# Editing a nanobody against a DUF2795 domain-containing protein

The nanobody covers a mostly helical surface of its target, a DUF2795 domain-containing protein, where small and nonpolar residues lie among charged side chains.

Target sequence: MNFGDMSFHGGIQNFGGQNTNTQNNYAAPGDQVRGLLTAIRDEHPDPSYADREIAAIRGEIADGTPEARGHVQSRLRQLAASAGSTRTVVEAAAAIGAIVAGHWPL

Starting nanobody: QVKLEESGGGLVQAGGSLRLSCAASGSTSSILFTGWFRQAPGKEREFVADITSRRGSTYYADSVKGRFTIYRDNYKNTVYLQMNSLKPEDTAVYYCNAMARRPFDLYWGQGTQVTVSS

All structures and changes in binding described here are computed predictions, not laboratory observations. Residues are numbered sequentially along each chain, not by an antibody scheme.

Initially, the binder's CDR1 loop lies against target Gly35, Thr38, Ala39 and Thr88, CDR2 gathers around target Asp42, and CDR3 reaches target Leu36 and Glu91. Each candidate is made from the running best and compared with it, and its edits carry forward only if it ranks higher.

## R55H and F104H

What happens when histidines replace binder Arg55 in CDR2 and Phe104 in CDR3?

The candidate ranks far lower. Arg55 hydrogen-bonds to the backbone of target Arg41, Asp42 and His44, while Phe104 rests against target Leu36, Thr88, Glu91 and Ala92. Histidine may lack the reach of one and the nonpolar character of the other, but the variant cannot be placed reliably, and neither edit is isolated.

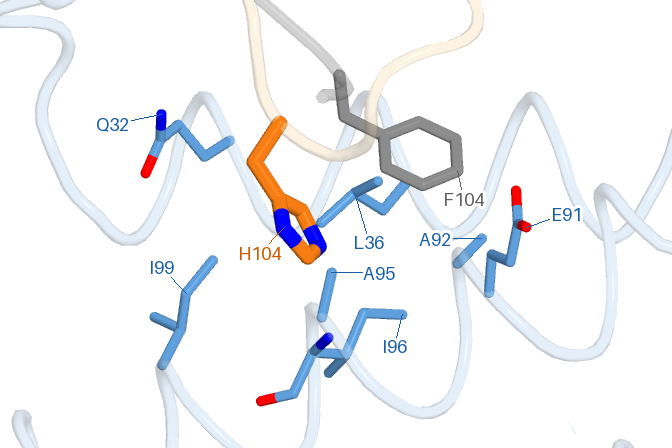
F104H, laid onto the earlier pose near target Leu36, Glu91 and Ala92, with the old side chain gray, the new one orange and target residues blue. Each close-up shows one of several predicted models, with close polar atoms joined by dashes; a bond that most other predictions lack is treated as absent in the text.

## F33Q and F104K

How do glutamine at binder position 33 and lysine at 104 compare with the original phenylalanines?

Together they are far inferior by the score. Phe33 in CDR1 covers target Gly35 and Thr38, and Phe104 covers the patch around target Leu36. Polar replacements plausibly weaken this packing, although no dependable pose emerges and either edit could be responsible.

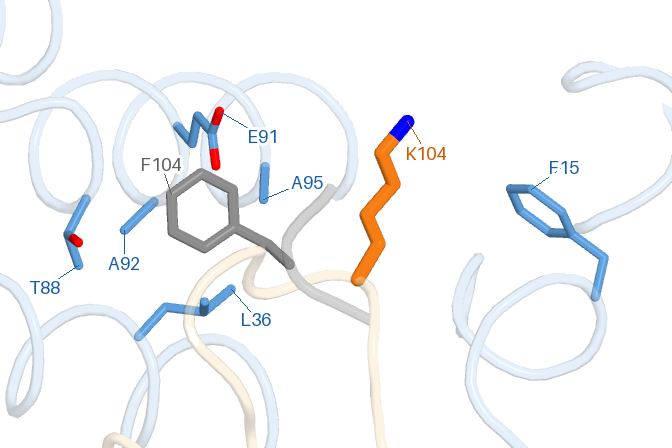
F104K beside target Leu36, Thr88, Glu91 and Ala92.

## S57Y

What follows from enlarging binder Ser57 in CDR2 to tyrosine?

It ranks higher, and S57Y joins the running best. Serine only grazes target Asp42, whereas tyrosine lies against both Arg41 and Asp42 in a shifted pose. The ring probably supplies contact surface that serine is too small to offer.

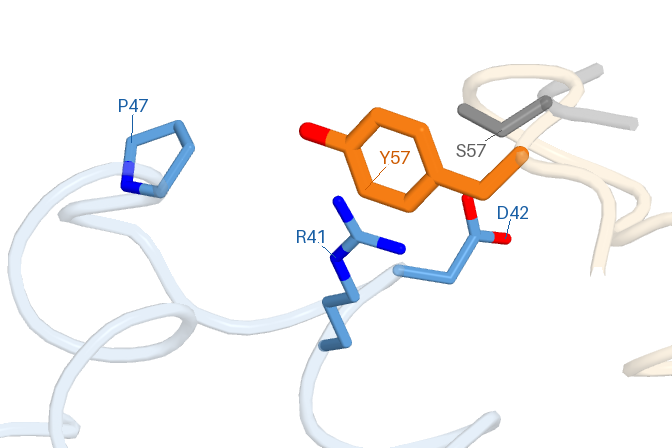
S57Y with target Arg41, Asp42 and Pro47.

## G56R

Does arginine in place of binder Gly56 in CDR2 change the ranking?

The ranking stays about level, so glycine remains. Both residues merely brush target Asp42, and the added positive charge forms no salt bridge with it.

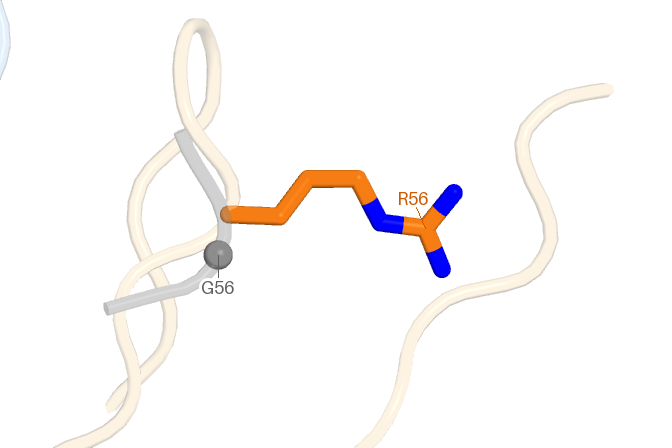
G56R, with no target residue near enough to draw.

## L32N and R55N

Where does a candidate with asparagine at binder positions 32 and 55 land?

It ranks far lower. Leu32 in CDR1 contacts target Ala39, Glu43 and Thr88, and Arg55 bonds to the backbone around target Asp42. Asparagine may be too polar for the first role and too short for the second, but the variant's placement is uncertain and the effects cannot be separated.

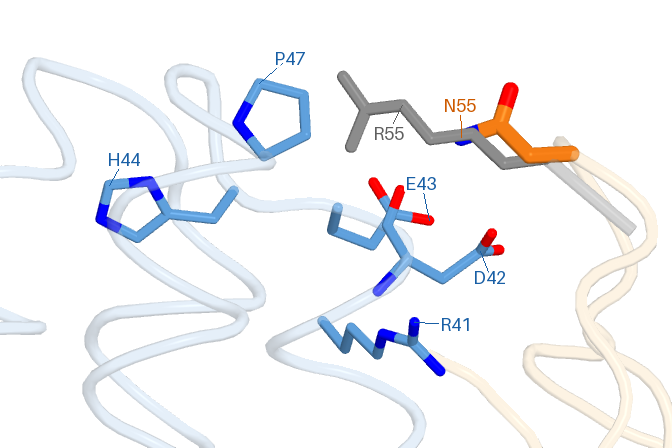
R55N, laid onto the earlier pose, with target Arg41, Asp42, His44 and Pro47.

## P103G

What is the effect of exchanging binder Pro103 in CDR3 for glycine?

This candidate is superior by the score and becomes the running best. Proline hardly meets target Phe15, and glycine makes no consistent contact. Elsewhere, binder Thr52 gains packing against target Thr38, while binder Arg102 stops packing against target Glu91 and Arg87 and leaves the latter's like charge. A more flexible loop may relieve that repulsion.

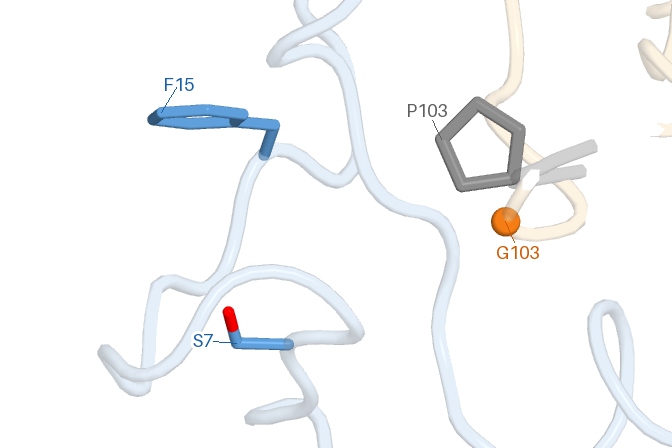
P103G near target Ser7 and Phe15.

## Y57F

How does removing the hydroxyl from binder Tyr57 play out?

The two designs rank about equally, and tyrosine stays. Phenylalanine keeps the packing against target Arg41 and Asp42, suggesting that the ring is what matters.

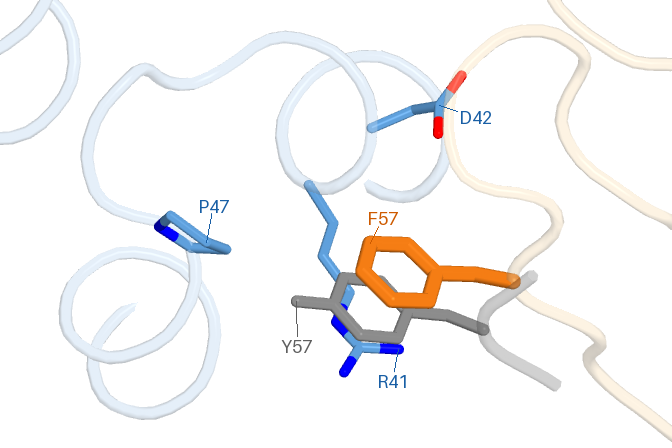
Y57F beside target Arg41, Asp42 and Pro47.

## L32F

How does phenylalanine fare in place of binder Leu32?

It ranks far lower. Leucine fits against target Ala39 and Thr88, and phenylalanine also reaches Glu43. However, the pose shifts, and binder Thr52, Tyr57 and Arg101 lose contacts with target Thr38, Asp42 and Thr88, respectively. The ring seems too bulky to preserve the surrounding fit.

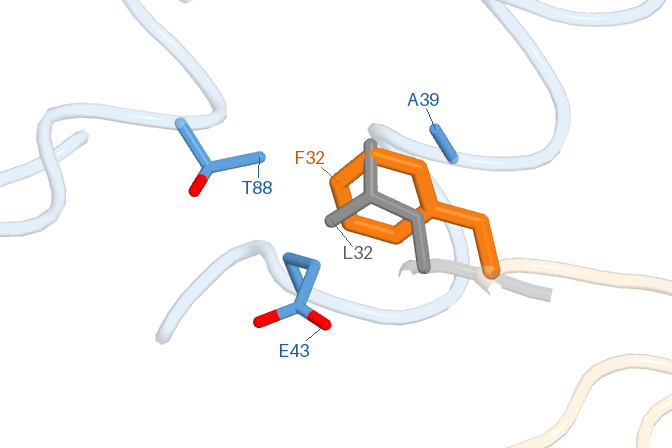
L32F with target Ala39, Glu43 and Thr88.

## L32Y

What does tyrosine do at binder position 32?

It is inferior to leucine by the score. Tyrosine packs as phenylalanine does and loses the same contacts elsewhere, but hydrogen-bonds to target Thr88. Its shifted pose also adds a salt bridge from binder Arg45 to target Asp31 and hydrogen bonds to target Thr38 and Arg41, which may partly offset the bulk.

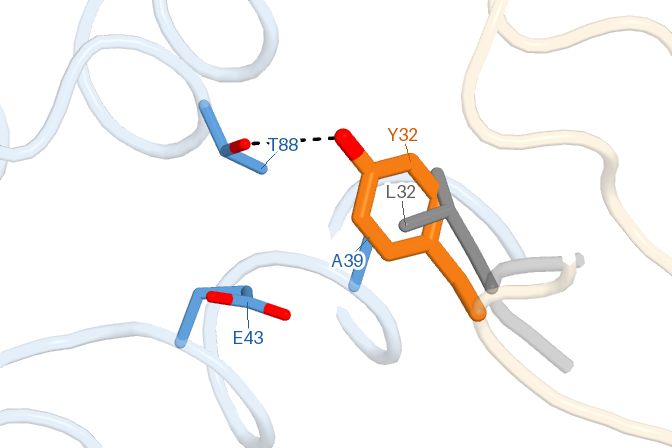
L32Y with target Ala39, Glu43 and Thr88.

## T52S and L106N

What comes of pairing serine at binder position 52 in CDR2 with asparagine at 106 in CDR3?

The pair ranks higher, and both edits carry forward. Ser52 retains threonine's hydrogen bond and packing with target Asp42 but gives up Thr38. Leu106 only skims target Asn25 and Ala27, whereas Asn106 hydrogen-bonds to Gln32. As the pose shifts, binder Asp50 bonds to target Thr38, and the backbone of binder Phe104 to target Gln32. These bonds may explain the gain, though neither edit can be credited alone.

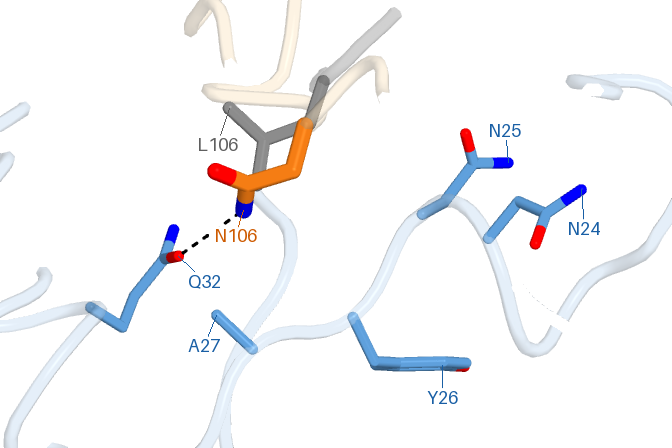
L106N among target Asn25, Ala27 and Gln32.

## F104N

Where does the design rank with asparagine replacing binder Phe104?

It ranks far lower. Phenylalanine nestles against target Leu36, Glu91, Ala92 and Ala95, a patch that asparagine scarcely reaches. The pose moves, and binder Phe33 and Met99 also lose some packing. This single edit suggests that the patch needs a large nonpolar partner.

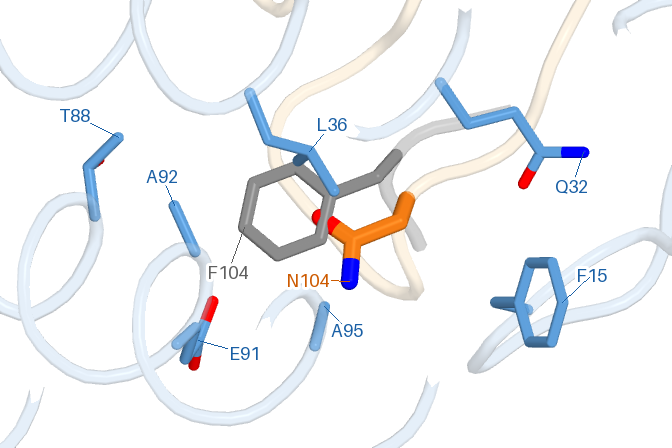
F104N facing target Leu36, Glu91, Ala92 and Ala95.

## S53R and R54E

What if binder Ser53 becomes arginine and its CDR2 neighbour Arg54 becomes glutamate?

The candidate is inferior by the score. Both positions keep their backbone hydrogen bonds to target Asp42, and Glu54 adds packing there, so lost contacts offer no explanation. Negative charge near target Asp42 and Glu43 is a possible cause, but Arg53 could also contribute.

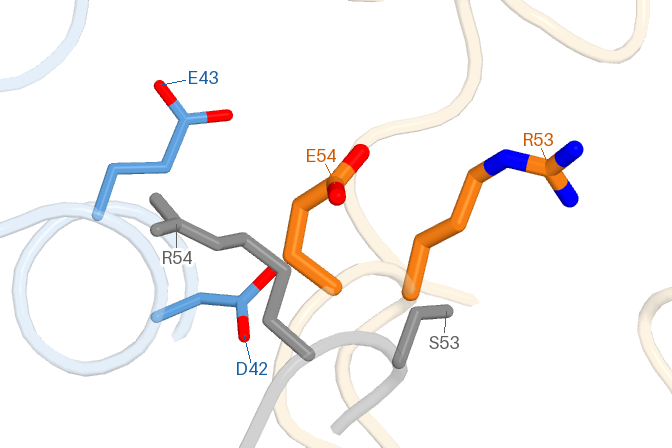
S53R and R54E near target Asp42 and Glu43.

## S53A

How does alanine compare with serine at binder position 53?

They are roughly tied, and serine is retained. The hydrogen bond to target Asp42 comes from the binder's backbone, so it survives the loss of the hydroxyl.

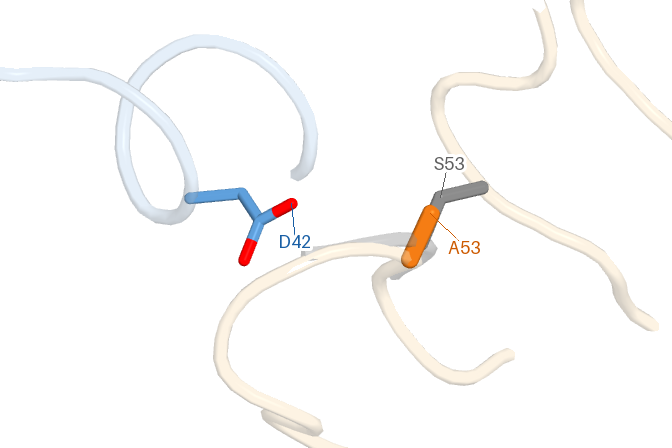
S53A beside target Asp42.

## M99Q

What results when glutamine replaces binder Met99 in CDR3?

By the score, the design is far inferior. Methionine presses against target Gly35 and Leu36, which glutamine barely engages. In the shifted pose, binder Leu32 leaves target Ala39, and hydrogen bonds to target Thr38 and Gln32 are lost. The side chains are similar in length, so polarity is the likely problem.

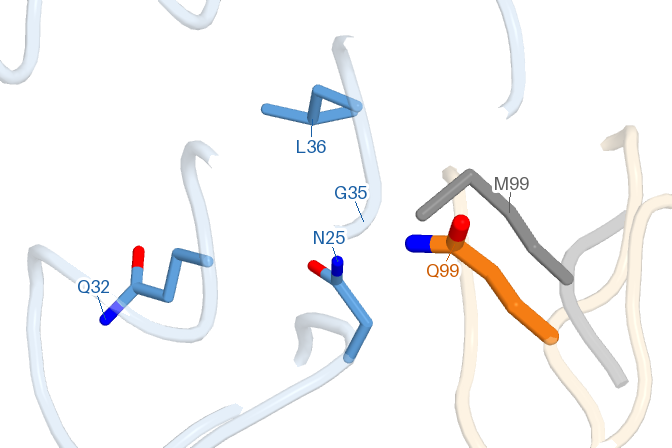
M99Q with target Gln32, Gly35 and Leu36.

## D105S

Does exchanging binder Asp105 in CDR3 for serine move the ranking?

There is little difference, so aspartate stays. It lightly touches target Asn2 and Asn25, and serine only grazes Asn25, consistent with a peripheral position.

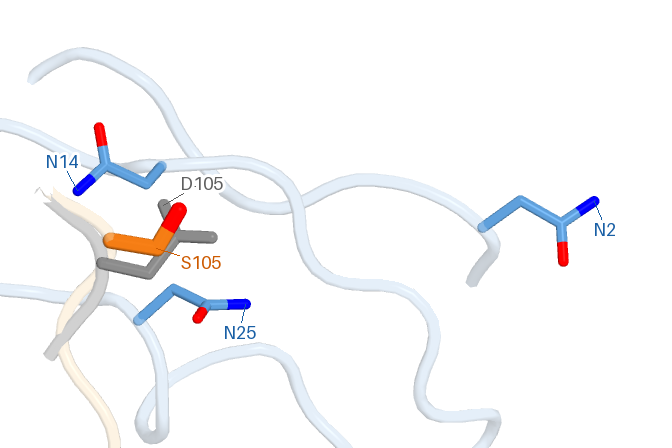
D105S near target Asn2, Asn14 and Asn25.

## D50W

How does the design respond to tryptophan replacing binder Asp50 in CDR2?

It ranks lower. Aspartate's hydrogen bond to target Thr38 gives way to packing against Arg34 and Gly35. The pose changes, moving binder Tyr59 from target Arg34 and Arg58 to Thr38 and Arg41. The new contacts apparently do not repay those displaced.

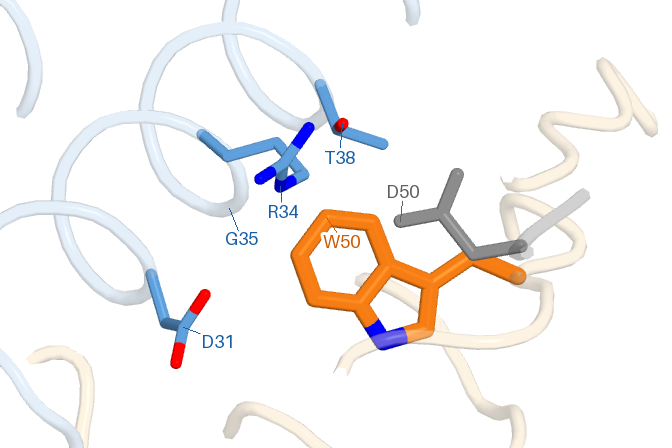
D50W beside target Arg34, Gly35 and Thr38.

## Y59F

What happens when binder Tyr59 in CDR2 loses its hydroxyl?

The candidate ranks about the same, leaving tyrosine in place. Either ring lies against target Arg34 and Arg58, so the hydroxyl appears dispensable.

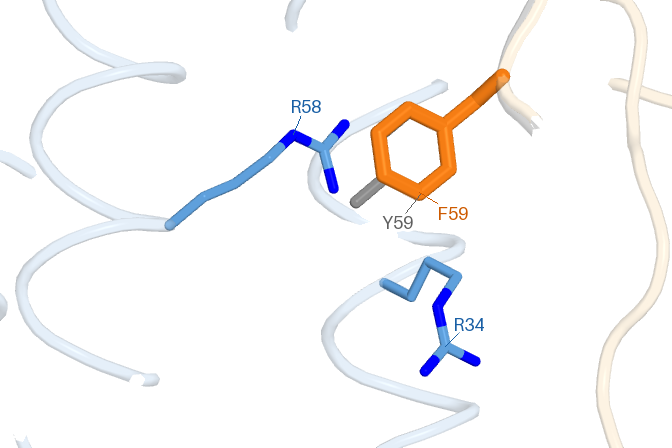
Y59F with target Arg34 and Arg58.

## The resulting design

The overall best carries T52S, S57Y, P103G and L106N. It ranks far higher than the start, and its interface is predicted with confidence.

Final sequence: QVKLEESGGGLVQAGGSLRLSCAASGSTSSILFTGWFRQAPGKEREFVADISSRRGYTYYADSVKGRFTIYRDNYKNTVYLQMNSLKPEDTAVYYCNAMARRGFDNYWGQGTQVTVSS

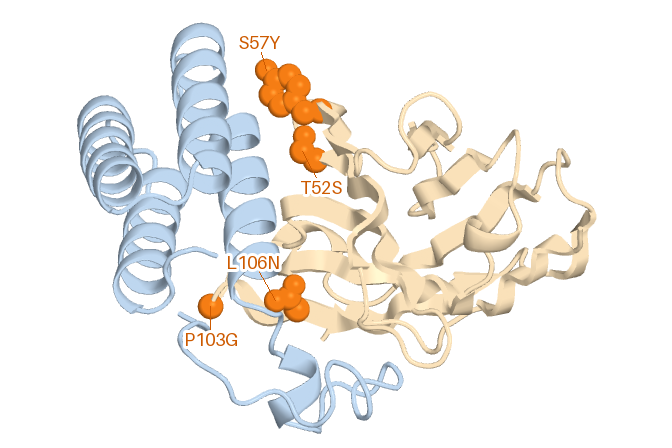
The final complex, with the target pale blue, the binder pale orange and side chains that differ from the start as orange spheres.

## What this target wants from a binder

The predictions favor nonpolar packing around target Gly35, Leu36, Ala39 and Ala92. Single edits support a large hydrophobic ring at binder position 104, methionine at 99, and leucine rather than an aromatic residue at 32. Binder Phe33 adds to this surface, though it is changed only in a pair.

Around target Asp42, they favor a hydrogen-bonding CDR2, with a small hydroxyl side chain at binder position 52, an aromatic ring at 57, and Arg55 reaching the target backbone. The evidence for 52 and 55 comes from contacts and paired edits. The preferred binder also has flexible Gly103, Asp50 bonding to target Thr38, and Asn106 bonding to target Gln32. S53A, G56R, Y57F, Y59F and D105S are each tolerated without clear benefit.

For predicted binding, the changes to avoid are polar replacements at binder positions 99 and 104, bulky rings at 32 and 50, and, less certainly, negative charge at 54.